Designing a minibinder against a Burkholderiaceae inner-membrane translocator

Target sequence: MGLSRSQSENRDLLYYERFLANQRERARGLISEELIEEHRRQPLGKQSDALARLAFILSNGPHAGKYAIRVIEPFKAYQIITLSGQRGVAPKTVDQKIYASPDEAYHATFLRRIVDLKL

Starting binder sequence: MTKKEKKKLKKELLKEAKKEIKKMIKRLQKKYGDGSDSDEFKYAVTFERTKIYLRYERKYKKIVKAFQ

All structures and binding effects here are model predictions rather than measurements, so experiments might show something different.

1. Q: What does Y60E do in the binder's second helix? A: The candidate is predicted to bind far more weakly than the starting design. Binder Tyr60 rests against target Phe75, whereas with Glu60 no reliable binding arrangement emerges. A charged carboxylate is probably a poor substitute for an aromatic ring beside this nonpolar loop residue. The starting design remains the current lead.

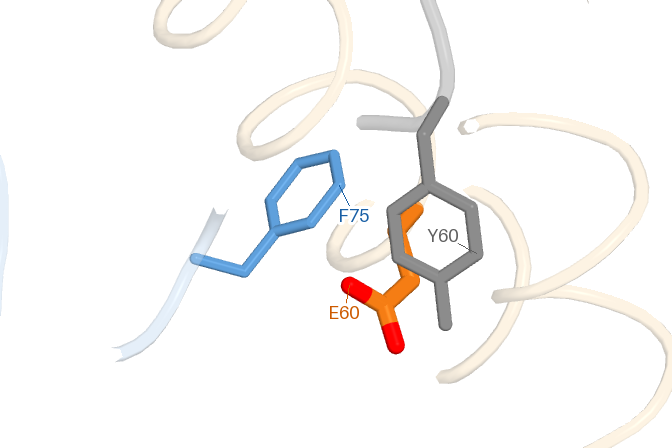
Y60E beside target Phe75, with the old side chain in gray, the new one in orange and target residues in blue. Dashes in these pictures mark polar contacts in a single prediction; the text follows the consensus of the predictions, so the two can differ.

2. Q: How does E57V, in the same helix, fare? A: Predicted affinity is much lower, and the mutation is dropped. Binder Glu57 lies against target Phe75 and hydrogen-bonds to its backbone and to target Tyr78. Valine is short and has no polar group to make such bonds, which may be why the candidate cannot be placed on the target with confidence.

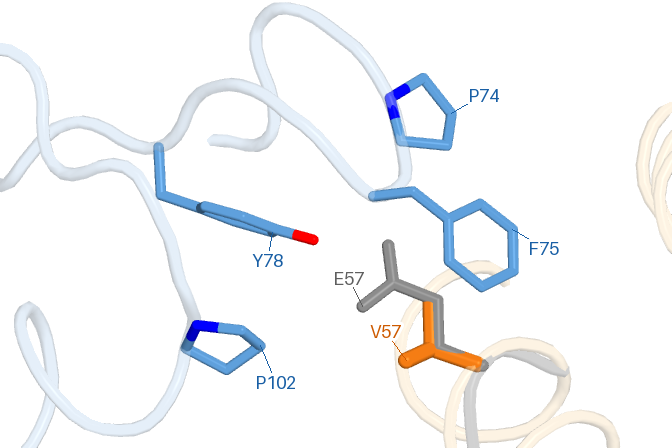
E57V laid onto the earlier design's pose, with target Pro74, Phe75, Tyr78 and Pro102.

3. Q: What follows from Y53K, one turn back along the helix? A: This candidate is expected to bind much more weakly than the current lead. The ring of binder Tyr53 covers target Val71 and Pro74, both nonpolar. Lysine offers a thin, flexible chain with a charged tip, and it likely cannot replace that broad surface. The binding geometry becomes uncertain, and Tyr53 stays.

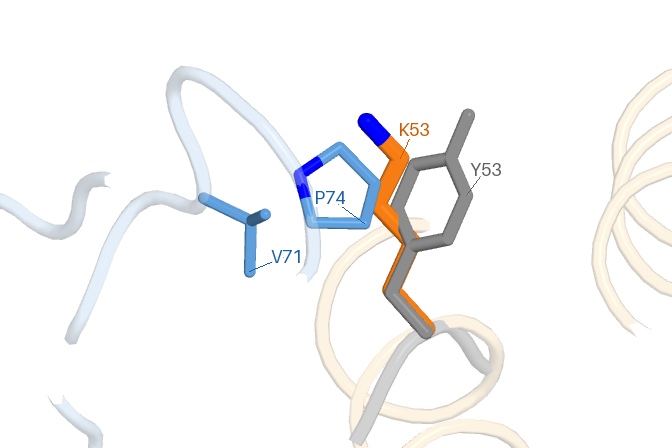
Y53K laid onto the earlier design's pose, with target Val71 and Pro74.

4. Q: What about L54R, at the neighboring position? A: Predicted affinity falls sharply. Binder Leu54 nestles against Pro102 and Tyr106 in a target helix, but the arginine version has no dependable position on the target. A long, charged side chain would plausibly be hard to accommodate in this largely hydrophobic spot, so the current lead keeps its leucine.

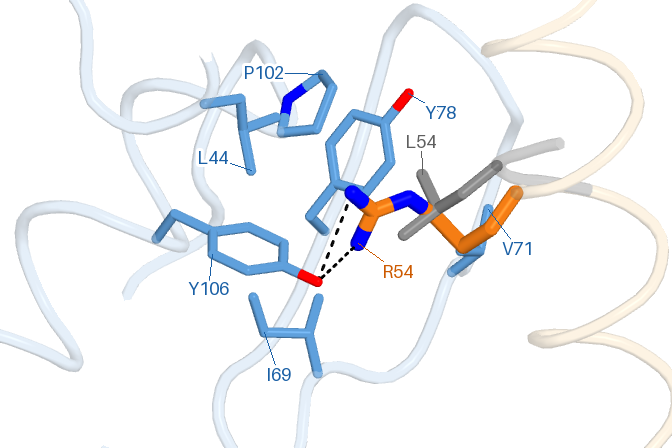
L54R among target Leu44, Ile69, Val71, Tyr78, Pro102 and Tyr106.

5. Q: What is the effect of R49Y, also in the second helix? A: The model predicts far weaker binding, and the candidate is set aside. Binder Arg49 hydrogen-bonds to the backbone of Val71 in a target strand. With Tyr49, the complex is no longer confidently modelled. Tyrosine can donate a hydrogen bond too, but its rigid ring may be unable to present the donor where flexible arginine does.

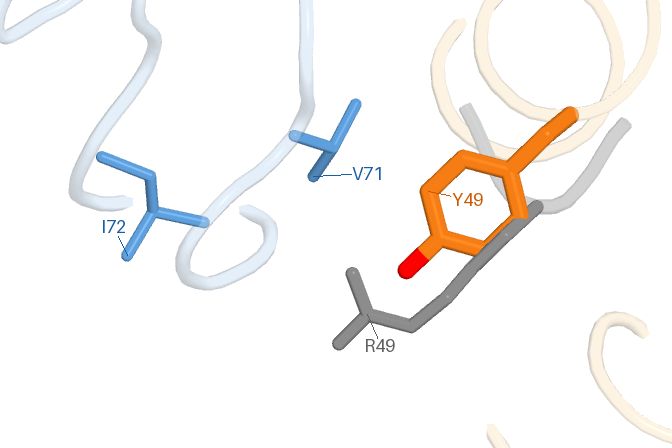
R49Y near target Val71 and Ile72.

6. Q: How does L14W, in the binder's first helix, compare with the current lead? A: Its predicted affinity is far lower. Binder Leu14 touches Pro74 and Phe75 in a target loop, while Trp14 yields no trustworthy arrangement of the two proteins. Tryptophan is also hydrophobic, so the trouble may lie in fitting its much larger shape against the loop. Leu14 is retained.

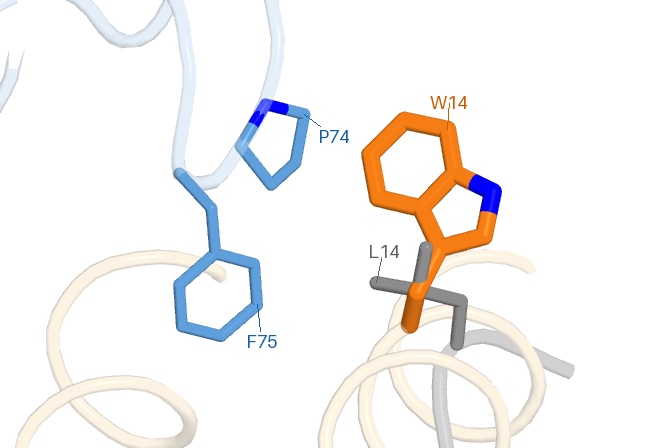
L14W next to target Pro74 and Phe75.

7. Q: What happens with K10H, one turn earlier in the first helix? A: The candidate is predicted to bind much more weakly and is not kept. Binder Lys10 leans on target Phe75, presumably through the hydrocarbon part of its side chain. Histidine replaces that pliable chain with a stiff ring, which may fit less well. No clear binding mode is found to test that explanation.

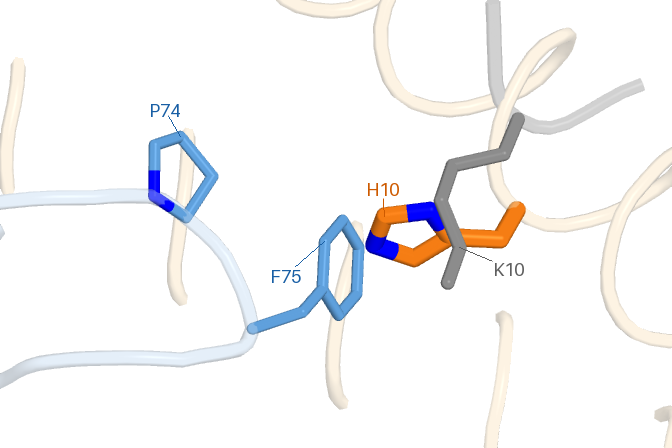
K10H with target Pro74 and Phe75.

8. Q: What does L14S do in the first helix? A: Predicted affinity is again much lower than the current lead's. Serine is small and polar, so it probably gives up the cover that binder Leu14 provides for target Pro74 and Phe75. The model cannot settle on a convincing complex, and the leucine remains.

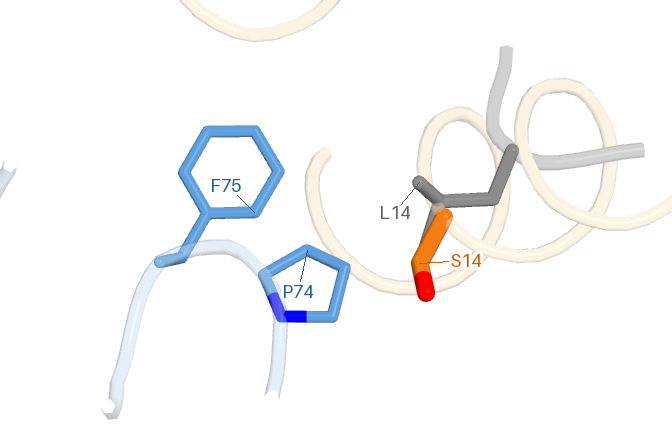
L14S beside target Pro74 and Phe75.

9. Q: How does E57R fare in the second helix? A: Much weaker binding is predicted, so the current lead stands. Arginine reverses the charge of binder Glu57 and replaces a hydrogen-bond acceptor with donors. It seems unlikely to reproduce the bonds to target Tyr78 and the Phe75 backbone, and the candidate's placement on the target is unreliable.

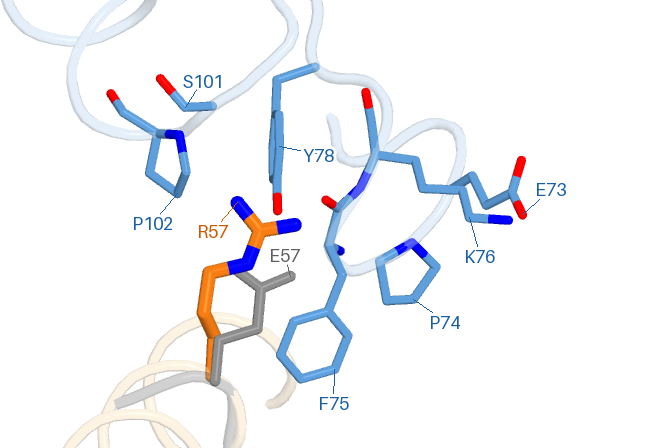
E57R laid onto the earlier design's pose, with target Glu73, Pro74, Phe75, Lys76, Tyr78, Ser101 and Pro102.

10. Q: What comes of R49M in the same helix? A: Predicted affinity is lower, though the drop is less severe than for R49Y. Methionine keeps some of arginine's length and flexibility, but its side chain cannot donate a hydrogen bond to the backbone of target Val71. Neither replacement gives a well-defined complex, which suggests that this bond helps locate the helix. Binder Arg49 stays.

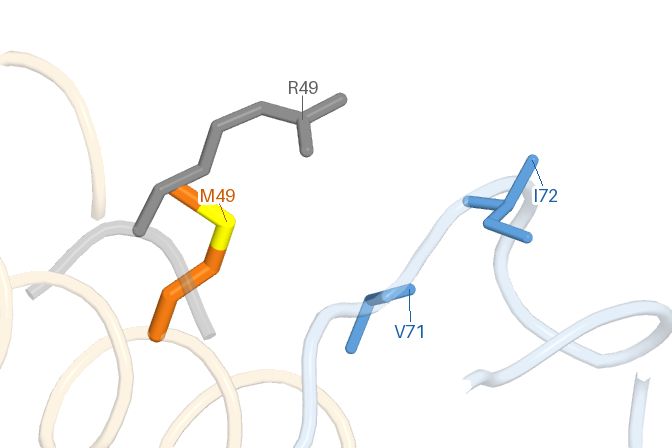
R49M near target Val71 and Ile72.

11. Q: What is the result of L14F in the first helix? A: This candidate is predicted to bind far more weakly and is discarded. Phenylalanine preserves the nonpolar character of binder Leu14, yet no credible fit against target Pro74 and Phe75 appears. With two aromatic residues and one small polar residue all faring badly, the position seems to depend on leucine's size and shape.

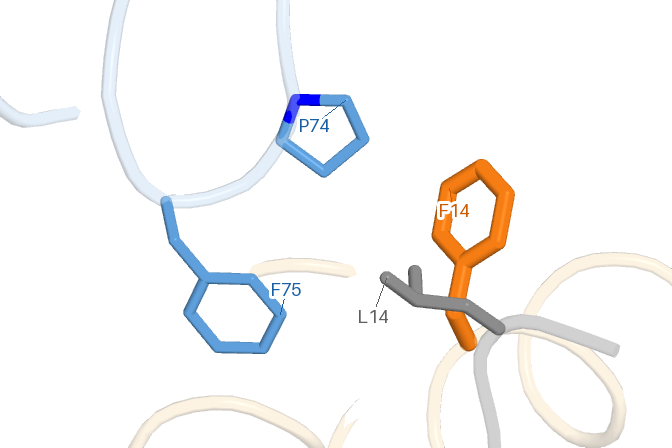
L14F next to target Pro74 and Phe75.

12. Q: What does E57M do in the second helix? A: Predicted affinity is far lower, leaving the current lead unchanged. Methionine could in principle lie against target Phe75 as binder Glu57 does, but it is a poor partner for hydrogen bonds to that residue's backbone or to target Tyr78. The binding mode is unresolved, suggesting that a flexible nonpolar chain is not enough here.

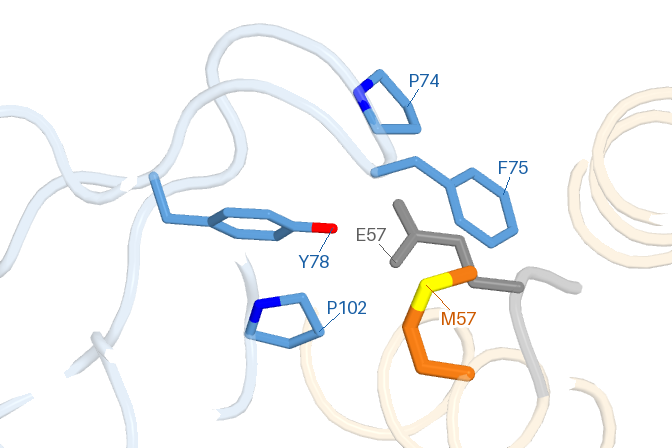
E57M with target Pro74, Phe75, Tyr78 and Pro102.

13. Q: What does E57Y do at the same position? A: The candidate is predicted to bind more tightly and becomes the current lead. Binder Tyr57 gives up glutamate's hydrogen bonds to target Tyr78 and the Phe75 backbone, but it still touches Phe75. It also reaches target Leu44, Pro102 and Asp103, and hydrogen-bonds to Asp103, as the binder shifts on the target. A broad ring tipped with a hydroxyl appears to suit this mix of nonpolar and acidic neighbors, offering a combination that valine, arginine and methionine lack.

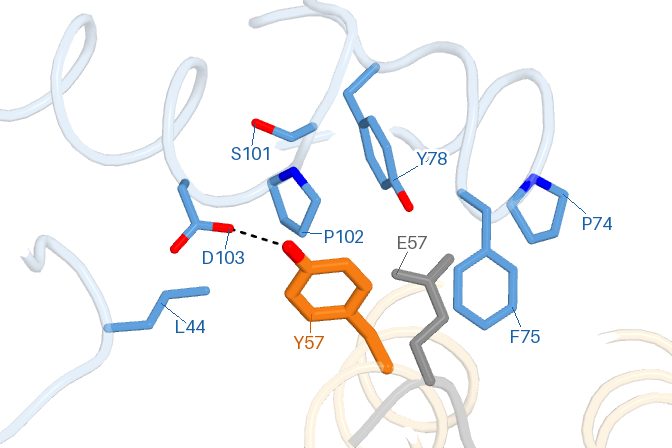
E57Y among target Leu44, Pro74, Phe75, Tyr78, Ser101, Pro102 and Asp103.

14. Q: What is the effect of K3E, near the start of the first helix? A: Predicted affinity is about the same, and the mutation is not carried forward. Neither lysine nor glutamate at binder position 3 makes lasting contact with the target, which fits the indifference to charge reversal. Elsewhere, binder Glu40 loses its packing and salt bridge with target Arg87, hinting that this pairing contributes little.

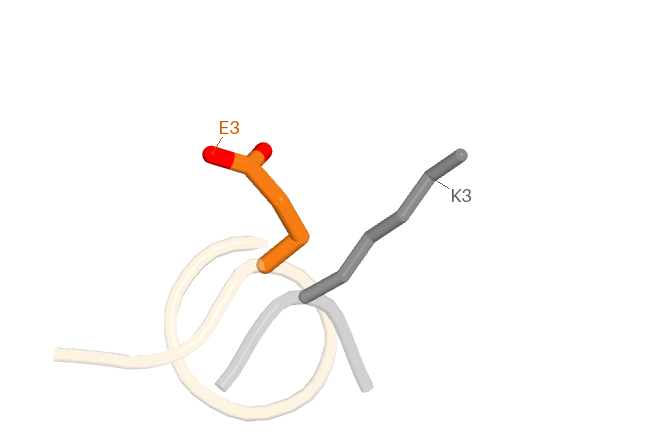
K3E, with no target residue close enough to be drawn.

15. Q: How does Y43L, early in the second helix, fare? A: Predicted affinity is higher, making this candidate the current lead, with Leu43 joining Tyr57. Binder Tyr43 sits against target Leu83, whereas Leu43 meets target Pro91 instead. Farther along the helix, binder Leu54 gains a contact with target Leu44. The smaller nonpolar side chain may let the helix settle more comfortably against the target's loops.

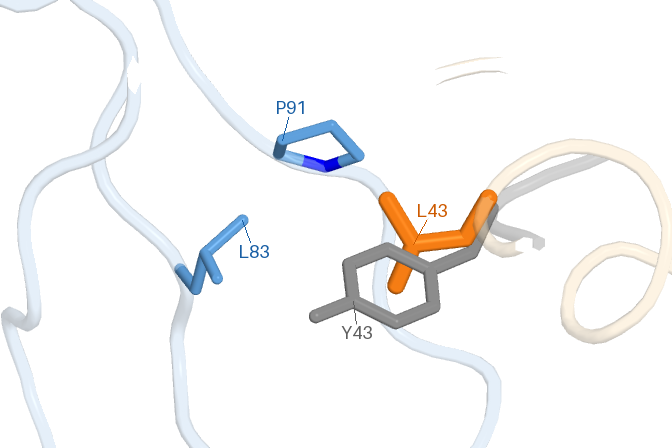
Y43L beside target Leu83 and Pro91.

16. Q: What happens when Y57E restores the starting residue at this second-helix position? A: The candidate is expected to bind more weakly than the current lead. Binder Glu57 recovers its hydrogen bonds to target Tyr78 and the Phe75 backbone, but loses tyrosine's contacts with target Leu44, Pro102 and Asp103, including the bond to Asp103. Binder Leu54 also parts from target Leu44. The reversal supports the value of tyrosine's wider reach with Leu43 present, and Tyr57 is kept.

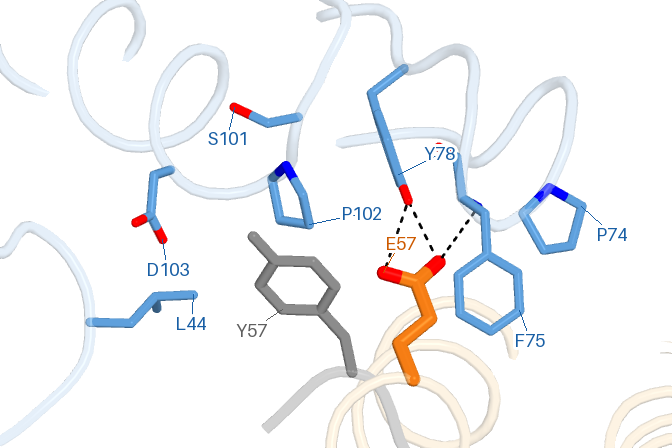
Y57E among target Leu44, Pro74, Phe75, Tyr78, Ser101, Pro102 and Asp103.

17. Q: What follows from T50S, in the middle of the second helix? A: Tighter binding is predicted, and the current lead now carries Ser50 as well. Binder Thr50 hydrogen-bonds to the backbone of target Ile69, while Ser50 bonds to that of Val71; both pack against Val71. Binder Phe47 gains contacts with target Ile81 and Pro91, and binder Leu54 trades target Leu44 and Tyr106 for Ile69. Removing a methyl group while keeping the hydroxyl may allow the helix to sit better along the target strand.

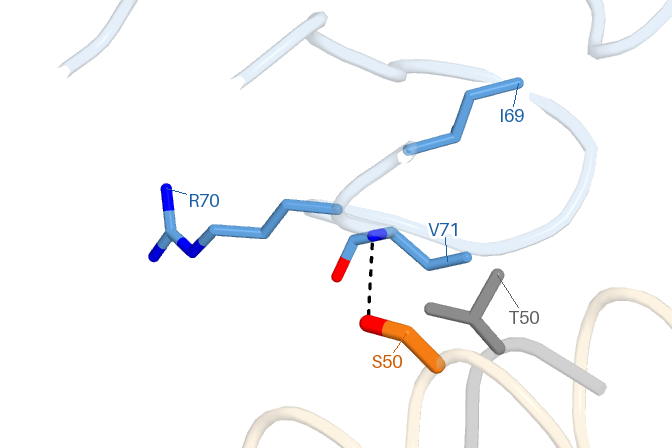
T50S alongside target Ile69, Arg70 and Val71.

18. Q: What does E40H do near the start of the second helix? A: Predicted affinity is essentially unchanged, so the current lead keeps Glu40. That binder residue only grazes target Arg87 and Gly88, whereas His40 packs against both and hydrogen-bonds to the Gly88 backbone. Binder Leu43 also picks up Gly88, but binder Phe47 loses target Ile81. The gains and the loss may cancel, or contacts with this loop may simply count for little.

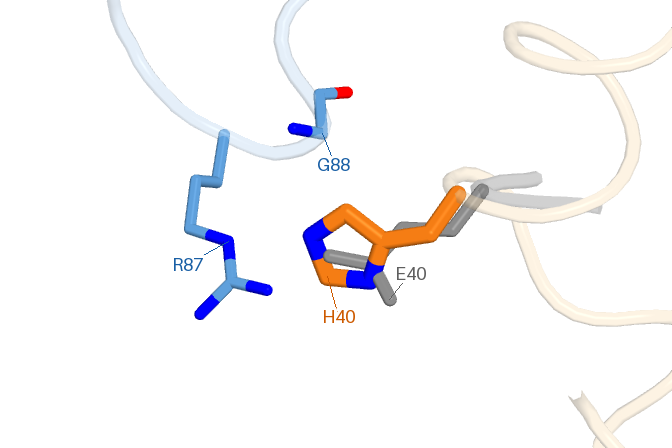
E40H near target Arg87 and Gly88.

19. Q: How does K10W, in the first helix, fare? A: The candidate is predicted to bind far more weakly and is dropped. Binder Lys10 touches target Phe75, and Trp10 touches both Pro74 and Phe75. Binder Ser50 gains a contact with target Arg70, but binder Leu14 loses its hold on Phe75. The large ring may displace a better-fitting neighbor, although these contacts do not fully explain so large a decline. As with histidine, a ring is predicted to serve less well than lysine's flexible chain.

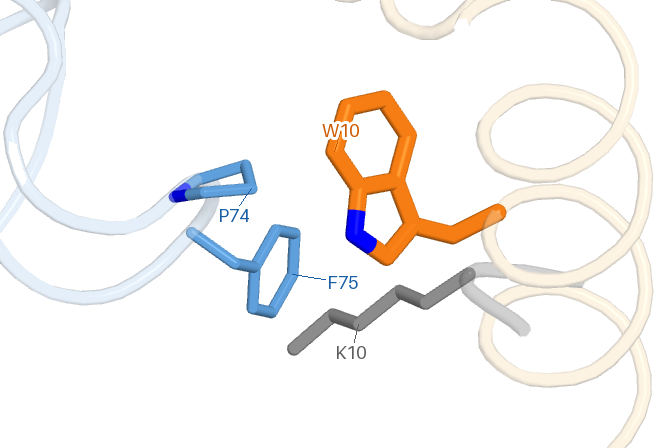
K10W next to target Pro74 and Phe75.

The best design overall combines E57Y, Y43L and T50S. It is predicted to bind far more tightly than the starting design, and its interface is modelled with confidence.

Final binder sequence: MTKKEKKKLKKELLKEAKKEIKKMIKRLQKKYGDGSDSDEFKLAVTFERSKIYLRYYRKYKKIVKAFQ

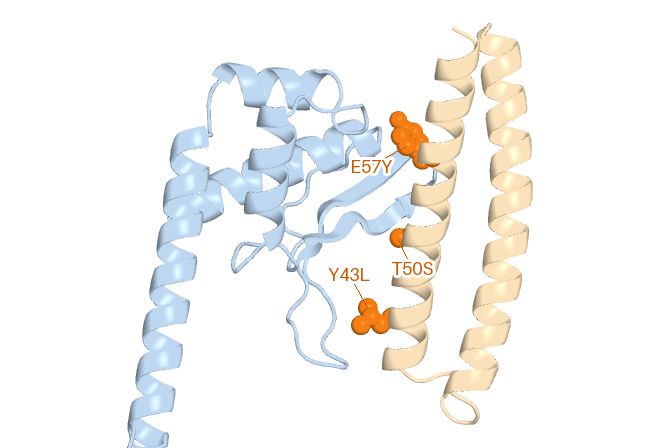
The final complex, with the target in pale blue, the binder in pale orange and side chains that differ from the start as orange spheres.

The predictions favor a binder that surrounds the target's Pro74 and Phe75 loop with well-fitted side chains. Binder Lys10 and Leu14 do this from the first helix, and the aromatic rings of Tyr53, Tyr57 and Tyr60 from the second. Tyrosine is the preferred residue among those tried at position 57, where it also reaches target Leu44 and Pro102 and hydrogen-bonds to Asp103. Binder Lys61 forms a salt bridge with that same aspartate, though its contribution is untested.

Along the target strand, the predictions favor hydrogen bonds to the Val71 backbone from a long donor, binder Arg49, and a small one, binder Ser50. Compact nonpolar side chains suit binder position 54, against target Ile69, Val71, Tyr78 and Pro102, and position 43, against target Pro91. Binder Phe47 covers target Ile81, Leu83 and Pro91, and binder Thr46 rests on target Arg70, but neither position is varied here.

The predictions argue against rings at binder positions 10 and 14, serine at 14, the charged replacements tried at 53, 54 and 60, tyrosine or methionine at 49, and valine, methionine or arginine at 57. The mutations tried at positions 3 and 40 make little predicted difference, and extra contacts alone do not ensure higher predicted affinity.